# Side-chain replacements in a nanobody designed against a polymer-forming cytoskeletal protein

Target, a polymer-forming cytoskeletal protein or one domain of it: MNTIIINGQRFNTSGNNISVTNNQVIVDGKVVQGNLSGIVEVKFEGDLASLKCNGSATVNGNVFGSVNAGGSVDCGDVGKNIDAGGSVTCGFVGGNIDAGGSVRYKK

Starting binder, a nanobody (VHH) of 119 residues: EVQLVESGGGLVKPGGSLRLSCAASGFMFSVLFMFWFRQAPGKEREFVSAINRSGSMLYADSVKGRFTISRDNAKNSLYLQMNSLRAEDTAVYYCVTFGNEGGKNGEYWGQGTLVTVSS

Predicted structure:
């Protein structure tokens, strides 16, 4: 069970493939929240299969696949790549990091 | 030279069990996320299970409760215990990792091992 926090609002989900657009949250290919507006900041508690987010993302956990964010990323280990428009703070990354800002690794 | 070699596939009746192994060489295995994927005839590759360096595990919904992923870092080996097998589990199973070897990032796939579940 993962917890998603979107602009301060909490949602629980059993899914782990997350995509957040400008107006929707999509979990495992299904829209679970619509009618979002503005810049969306997303926080996750738990491990994810993948994350795609138009804004910034904070993951208290690991991402087995890739992370794509329009803003900054703060996360644990990532199995594939991180592509961020802003800065990245992360653990081990199996693939590449492409960040618009600085990159800082956690111990 | 880096290499992933799967073994343990075979023919099994529905309800049966198999244990797949993947021997890794040329990697720093203990730091890798390791993955099992499968591909049934005429279908796209699909995720089965994954395990990270700390032992955290992820499973596709279709295999939860029936399959168990594990790793043995001392033997540079990845395992998939498959129980309660069904016909829809018939596929070529691949051991997969992502990483940087020889200064190049990439996807590394084994050649696969065939699992056939049939009466």
């Amino acid at each position: 069970m993962n917890t998603i926090i979107i602009n301060g609002q909490r949602f629980n989900t059993s899914g782990n493939n997350i995509s957040v657009t400008n107006n929707q949250v999509i979990v495992d290919g299904k829209v679970v929240q619509g009618n979002l507006s503005g810049i969306v900041e997303v926080k996750f508690e738990g491990d994810l299969a993948s994350l795609k987010c138009n804004g910034s993302a904070t993951v208290n956990g690991n991402v087995f696949g890739s992370v794509n964010a329009g803003g900054s990323v703060d996360c644990g280990d990532v199995g594939k790549n991180i592509d961020a428009g802003g800065s990245v703070t992360c653990g081990f990354v199996g693939g590449n990091i492409d960040a618009g800002g600085s990159v800082r690794y956690k111990k | 030279e880096v290499q992933l070699v799967e073994s343990g596939g075979g023919l099994v009746k529905p309800g049966g069990s198999l244990r797949l192994s993947c021997a890794a060489s040329g990697f720093m295995f203990s730091v890798l996320f390791m993955f099992w994927f499968r591909q049934a005839p005429g279908k796209e590759r699909e995720f089965v299970s994954a395990i990270n360096r700390s032992g955290s595990m992820l499973y596709a919904d279709s295999v939860k409760g029936r399959f168990t992923i594990s790793r043995d870092n001392a033997k540079n080996s990845l395992y998939l215990q498959m129980n309660s097998l069904r016909a829809e589990d018939t596929a070529v199973y691949y051991c997969v990792t992502f990483g940087n070897e020889g200064g190049k990032n990439g996807e590394y796939w084994g050649q696969g091992t065939l699992v056939t579940v049939s009466s």

Residues were numbered sequentially along each chain, not by an antibody scheme. The site lay mostly in loops of the target and combined two aromatic residues, Phe64 and Phe92, with the charged Asp77 and Lys80 and several glycines and asparagines.

All three of the binder's complementarity-determining regions (CDRs) reached this surface. CDR1 lay against both target phenylalanines and the stretch from Asp77 to Gly79, CDR2 met target Ala49, Phe64, Asp77 and Phe92, and CDR3 met target Lys80, Gly94 and Asn96. All structures and effects on binding were computed with a model, and none was measured. Each trial made one replacement in the best design so far and was compared with that design.

## CDR1 and CDR3 beside target Phe92 and Gly94

Trial 1 changed binder valine 31 to isoleucine, at a CDR1 position that rested against target Phe92. The Ile31 variant was predicted to bind the target better. Isoleucine met the same ring, and its extra carbon probably covered that hydrophobic surface more fully while keeping the branched shape of valine. The replacement was carried forward.

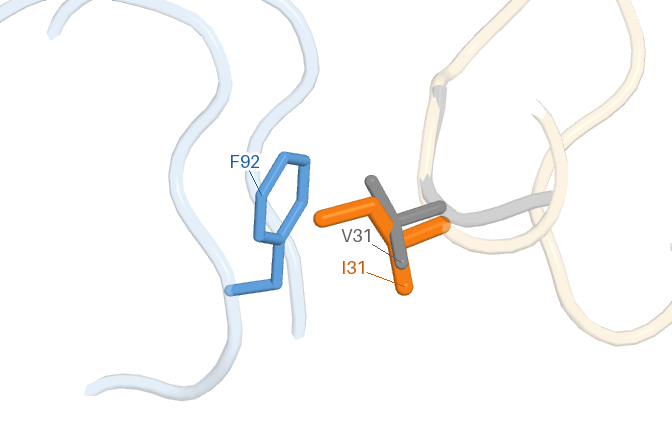
Binder valine 31 to isoleucine beside target Phe92, with the old side chain in gray, the new one in orange and the target residue in blue. Here and below, any dashes link polar atoms that lie close in one sampled model; the text counts only contacts that most of the models share.

Trial 2 changed binder glycine 99 to valine in CDR3, where the glycine formed a hydrogen bond between its own backbone and that of target Gly94. With this replacement, the modelled complex stayed about as strong as before, and Gly99 was retained. Valine only grazed Gly94, while binder Asn100 gained a hydrogen bond to target Asn96. The lost and gained contacts may have offset each other.

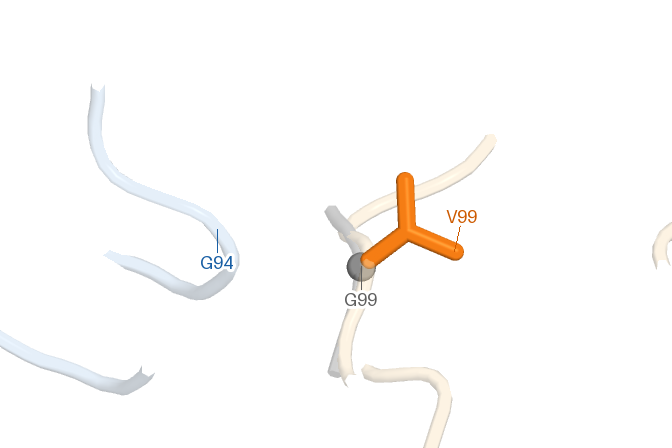
Binder glycine 99 to valine, with target Gly94.

Trial 3 changed the same backbone partner of target Gly94, binder glycine 99, to leucine. The predicted verdict on binding was steady, so glycine again stayed. Leucine made little contact with Gly94. Binder Asn100 and Asn105 gained hydrogen bonds to target Asn96 and Asn81, respectively, while binder Phe33 lost its packing with target Phe92 and binder Asn52 with target Phe64. Both larger residues at position 99 appeared to redistribute contacts without net benefit.

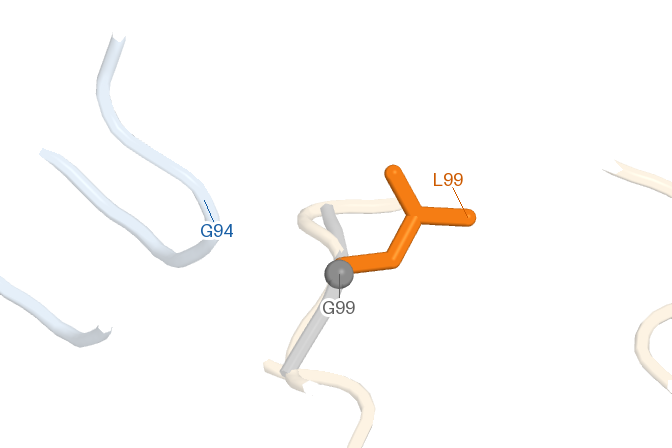
Binder glycine 99 to leucine, with target Gly94.

## The surface around target Phe64 and Asp77, and the binder's periphery

Trial 4 changed binder arginine 53 to leucine in CDR2. The arginine formed a salt bridge with target Asp77 and lay against target Phe92. With leucine in place, binding was expected to fall far below that of the best design so far, and Arg53 was kept. The variant could not be placed reliably on the target. A likely reason was that leucine, although hydrophobic enough for a phenyl ring, offered no positive charge to the aspartate.

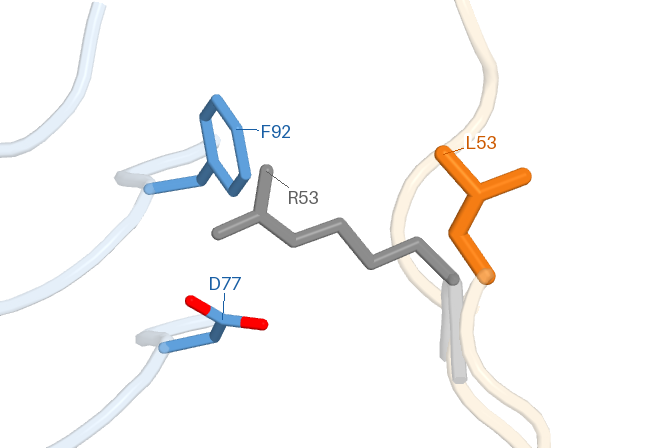
Binder arginine 53 to leucine, with target Asp77 and Phe92.

Trial 5 changed binder phenylalanine 33 to tryptophan. This CDR1 ring sat among target Phe64, Asp77, Val78, Gly79 and Phe92. Had the binder taken on the replacement, the predicted result would have been a large loss of binding, so it was dropped. No dependable bound structure emerged. The enclosed position probably fitted a phenyl ring closely and could not accommodate the larger indole.

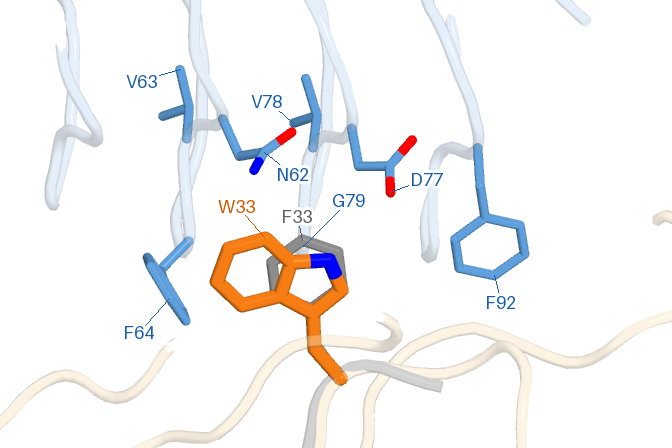
Binder phenylalanine 33 to tryptophan, laid onto the earlier design's pose, with target residues including Phe64, Asp77, Val78, Gly79 and Phe92.

Trial 6 changed binder alanine 50 to tryptophan, at a CDR2 position whose methyl group touched target Phe64. The computed verdict was a large loss, and alanine remained. The arrangement of the two chains became uncertain. Because binder Phe33 and Leu58 also bordered Phe64, a bulky ring probably crowded a space that was already occupied.

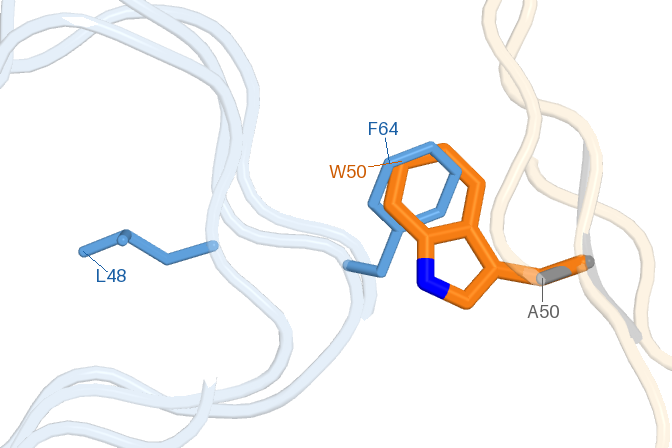
Binder alanine 50 to tryptophan, laid onto the earlier design's pose, with target Leu48 and Phe64.

Trial 7 changed binder lysine 104 to glutamine, at a CDR3 position with no persistent target contact. The Gln104 variant was predicted to bind about as well and was not adopted. Glutamine found no lasting partner either, which suggested that the positive charge here mattered little to the interface.

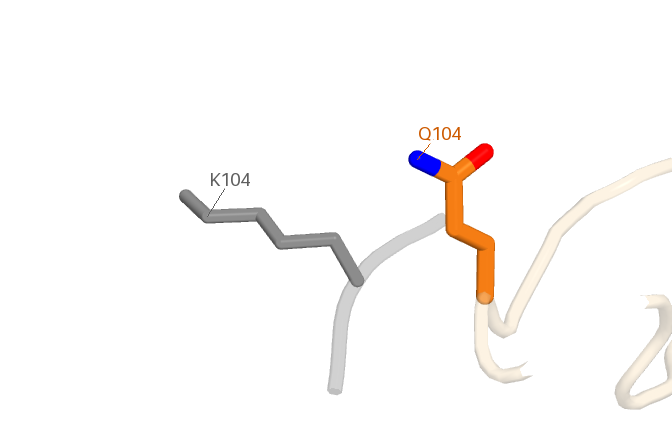
Binder lysine 104 to glutamine, with the old binder laid onto the new pose and no target residue close enough to draw.

Trial 8 changed binder isoleucine 51 to leucine in CDR2, where the isoleucine only brushed target Phe64. Owing to this replacement, the modelled complex weakened greatly, and Ile51 was retained. The model gave no trustworthy placement, and the faint original contact did not explain so large an effect. One possibility was that the branching of isoleucine helped to position its binder neighbours, including Ala50 and Arg53.

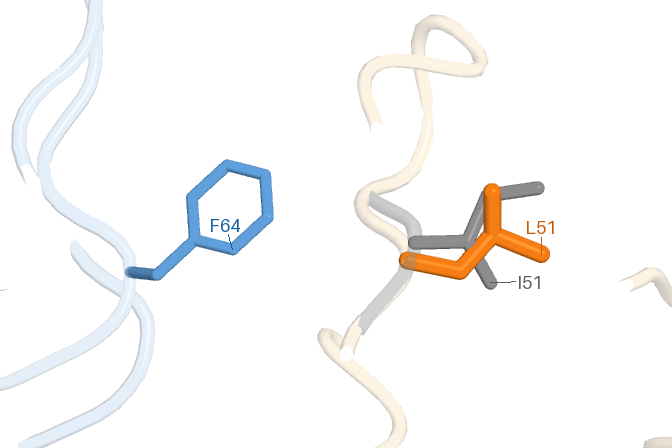
Binder isoleucine 51 to leucine, with target Phe64.

Trial 9 changed binder phenylalanine 33 to leucine, returning to the ring that touched both target phenylalanines and the Asp77 to Gly79 stretch. Predicted binding worsened sharply, and Phe33 stayed. Again no reliable complex was obtained. Leucine probably lacked the broad, flat surface needed to span these partners. Together with the tryptophan result, this suggested a need for the size and shape of phenylalanine, beyond hydrophobicity alone.

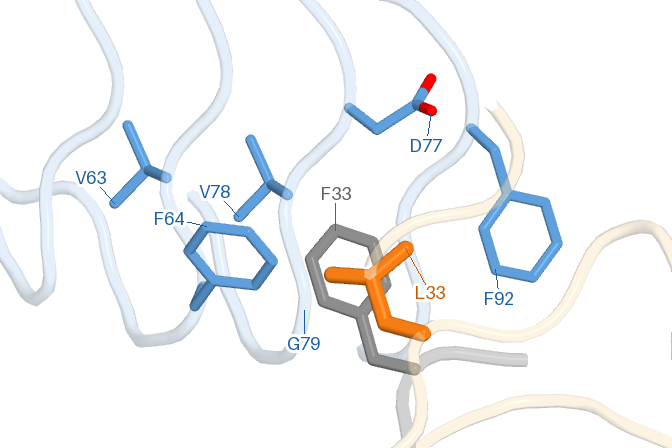
Binder phenylalanine 33 to leucine, with target Val63, Phe64, Asp77, Val78, Gly79 and Phe92.

Trial 10 changed binder serine 30 to arginine, at a CDR1 position that made no consistent contact with the target. With arginine in place, binding was expected to stay level with the best design so far, which kept its serine. The longer, charged side chain also formed no stable contact and probably remained in solvent.

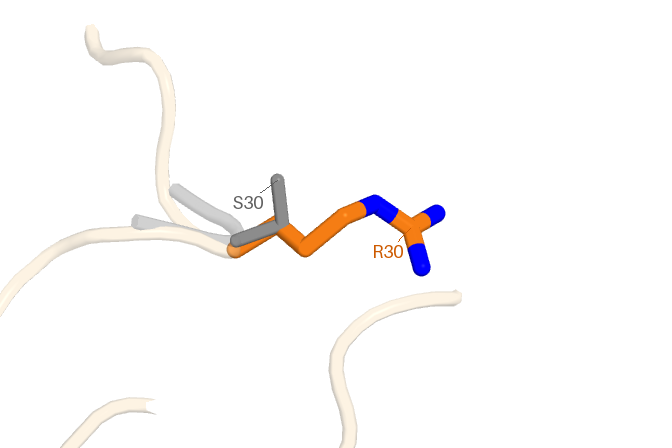
Binder serine 30 to arginine, with no target residue close enough to draw.

## The surface around target Lys80 and Phe92 to Asn96

Trial 11 changed binder leucine 32 to tyrosine in CDR1, where the leucine made only marginal contact with target Phe92. When the binder took on this replacement, the predicted result was a large improvement in binding, and Tyr32 was carried forward. The tyrosine packed against target Phe92 and Gly94. Binder Asn100 also gained hydrogen bonds to target Asn96 and the backbone of target Gly95, while binder Phe33 lost its contact with Phe92. Glycine leaves the backbone exposed, so a flat aromatic ring probably covered this patch and the adjacent phenylalanine better than leucine could.

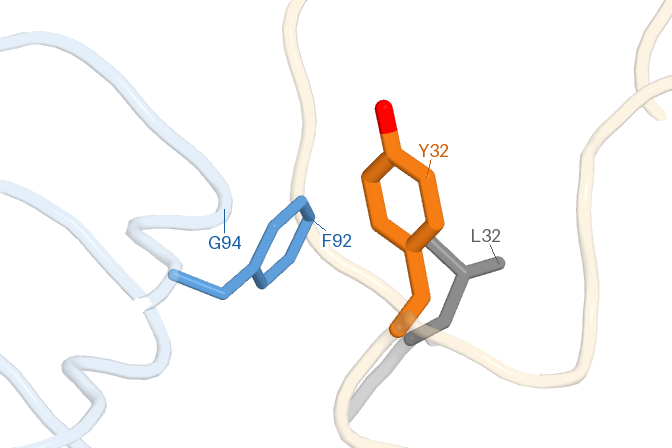
Binder leucine 32 to tyrosine, with target Phe92 and Gly94.

Trial 12 changed binder glutamate 107 to tyrosine, at a CDR3 position without a regular partner on the target. The computed verdict was a gain, and Tyr107 joined the best design so far. The tyrosine lay against target Lys80 and formed a hydrogen bond with it. Binder Phe98 added packing with target Asn81 and Gly95, and binder Asn105 gained a hydrogen bond to Asn81. Lysine has a long hydrocarbon stem beneath its charge, and a ring resting on it may have helped CDR3 settle against the target.

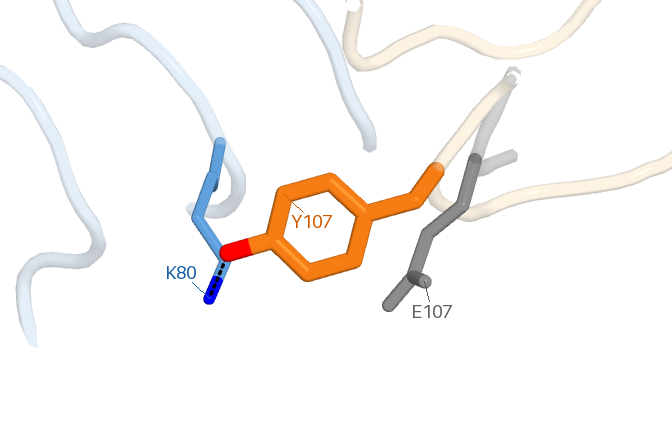
Binder glutamate 107 to tyrosine, with target Lys80.

Trial 13 changed binder tyrosine 107 to tryptophan, replacing the ring that both touched and hydrogen-bonded to target Lys80. The Trp107 variant was predicted to bind the target about as well, so tyrosine was kept. Tryptophan preserved the packing without the hydrogen bond. Aromatic contact with the lysine therefore seemed more important than the tyrosine hydroxyl.

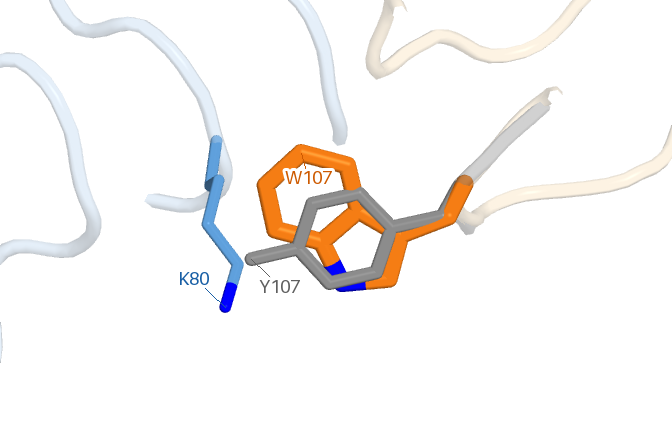
Binder tyrosine 107 to tryptophan, with target Lys80.

Trial 14 changed binder asparagine 105 to serine in CDR3. The asparagine formed a hydrogen bond with target Asn81 and rested against target Asn96. After the replacement, the modelled complex held about as firmly as before, and Asn105 stayed. Serine kept the hydrogen bond but lost the packing, suggesting that a small polar residue was sufficient here.

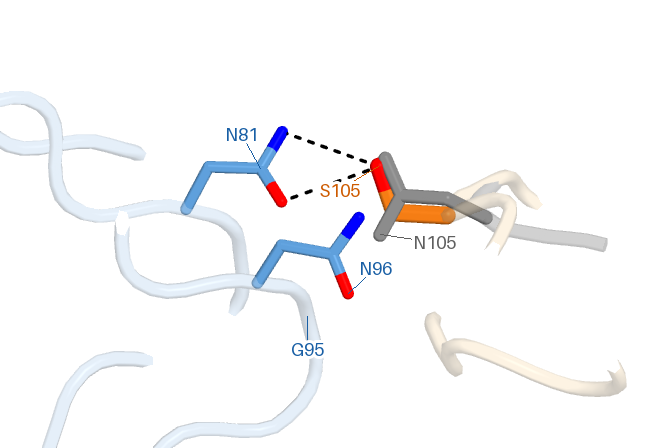
Binder asparagine 105 to serine, with target Asn81, Gly95 and Asn96.

Trial 15 changed binder asparagine 100 to aspartate. This CDR3 residue lay against target Gly95 and formed hydrogen bonds with its backbone and with target Asn96. The predicted verdict on binding was unchanged, and Asn100 was retained. Aspartate, whose charged side chain lacks the amide's hydrogen bond donor, only skimmed target Gly94 and Asn96. The lost bonds apparently contributed little, perhaps because water could replace them. This also suggested that the gain in trial 11 owed more to the Tyr32 ring than to these bonds.

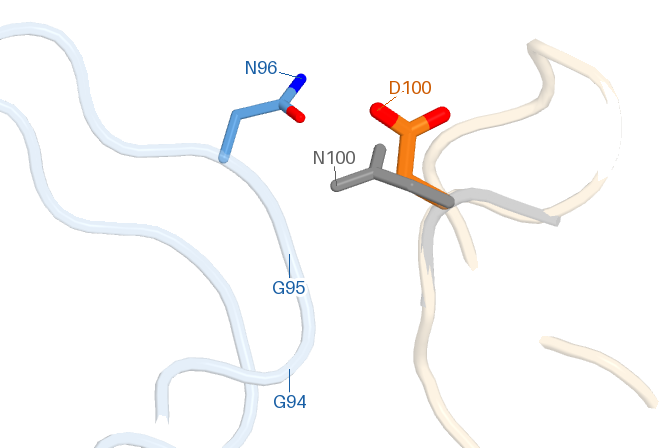
Binder asparagine 100 to aspartate, with target Gly94, Gly95 and Asn96.

## The flanks of CDR1 and CDR2

Trial 16 changed binder phenylalanine 29 to serine, at a CDR1 position with no sustained target contact. With serine in place, binding was expected to decrease greatly relative to the best design so far, and Phe29 was kept. The variant had no well-defined position on the target, and direct contacts did not account for the loss. A phenylalanine here often packs into the body of a nanobody, so its removal may have loosened the loop carrying binder Ile31, Tyr32 and Phe33.

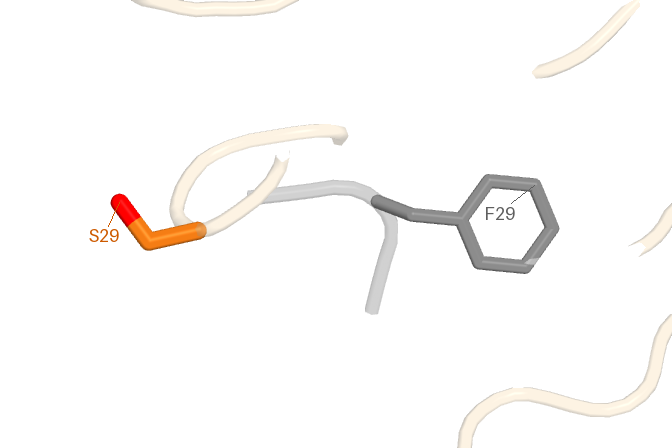
Binder phenylalanine 29 to serine, laid onto the earlier design's pose, with no target residue close enough to draw.

Trial 17 changed binder asparagine 52 to glutamine in CDR2. At this stage the asparagine formed a hydrogen bond with target Asp77. Had the binder taken on glutamine, the predicted result would have been a loss of binding, so Asn52 remained. Glutamine instead formed hydrogen bonds with target Asp47 and Asn62 and packed against Asn62 and Phe64. Its extra methylene group probably carried the amide away from Asp77, and the new contacts apparently did not compensate.

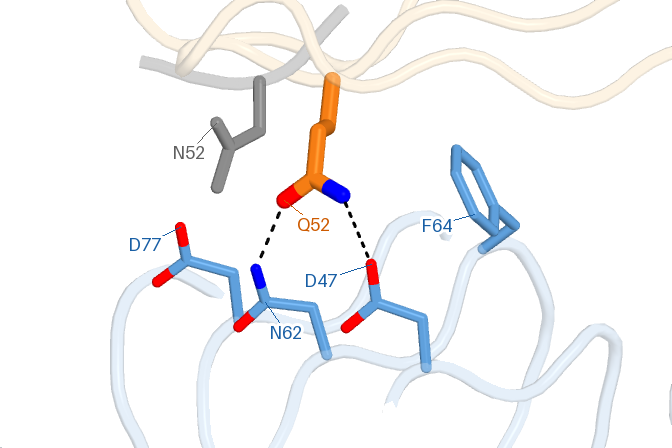
Binder asparagine 52 to glutamine, with target Asp47, Asn62, Phe64 and Asp77.

Trial 18 changed binder methionine 57 to threonine, at a CDR2 position in glancing contact with target Phe64. The computed verdict was neutral, and methionine stayed. Threonine touched Phe64 just as lightly, suggesting that neither side chain contributed much to the interface.

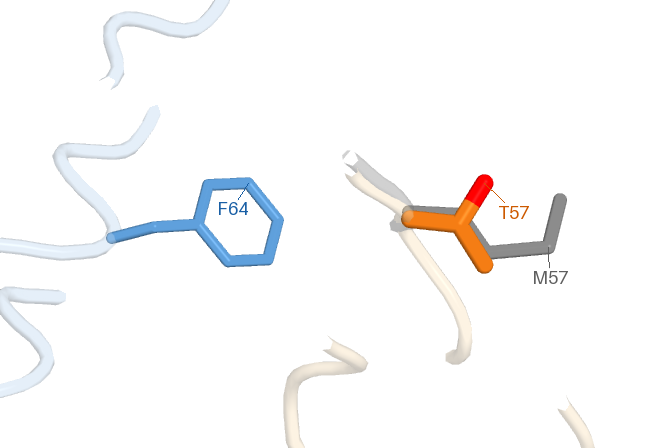
Binder methionine 57 to threonine, with target Phe64.

## The interface as a whole

The best design overall came from trial 12 and combined valine 31 to isoleucine, leucine 32 to tyrosine and glutamate 107 to tyrosine. It was predicted to bind far better than the starting design, and its interface was modelled with confidence.

Final binder: EVQLVESGGGLVKPGGSLRLSCAASGFMFSIYFMFWFRQAPGKEREFVSAINRSGSMLYADSVKGRFTISRDNAKNSLYLQMNSLRAEDTAVYYCVTFGNEGGKNGYYWGQGTLVTVSS

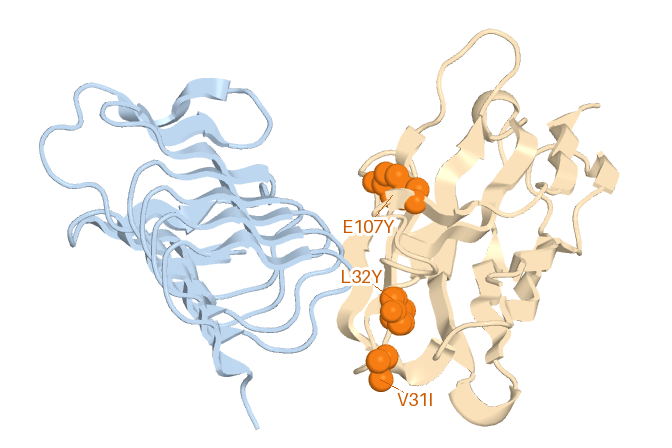
The whole final complex, with the target in pale blue, the binder in pale orange and the side chains that differ from the start as orange spheres.

The predictions favored a binder that covered the target's exposed rings, glycine backbone and lysine stem with well-fitted hydrophobic or aromatic side chains. These were Ile31 against target Phe92, Tyr32 across target Phe92 and Gly94, and tyrosine or tryptophan at position 107 against target Lys80. They also favored keeping binder Phe33 between target Phe64 and the Asp77 to Gly79 stretch, the small Ala50 beside Phe64, and the positive Arg53 and short amide of Asn52 as partners for target Asp77. Binder Leu58 and Phe98 added packing but were not varied.

The replacements tried at binder positions 30, 57, 99, 100, 104 and 105 made little predicted difference, even where hydrogen bonds came or went. The predictions argued against resizing binder Phe33, adding a bulky ring at position 50, lengthening Asn52 or exchanging Arg53 for a hydrophobic residue. They likewise favored preserving binder Phe29 and Ile51, which had little or no contact with the target but may have supported the loops that bound it.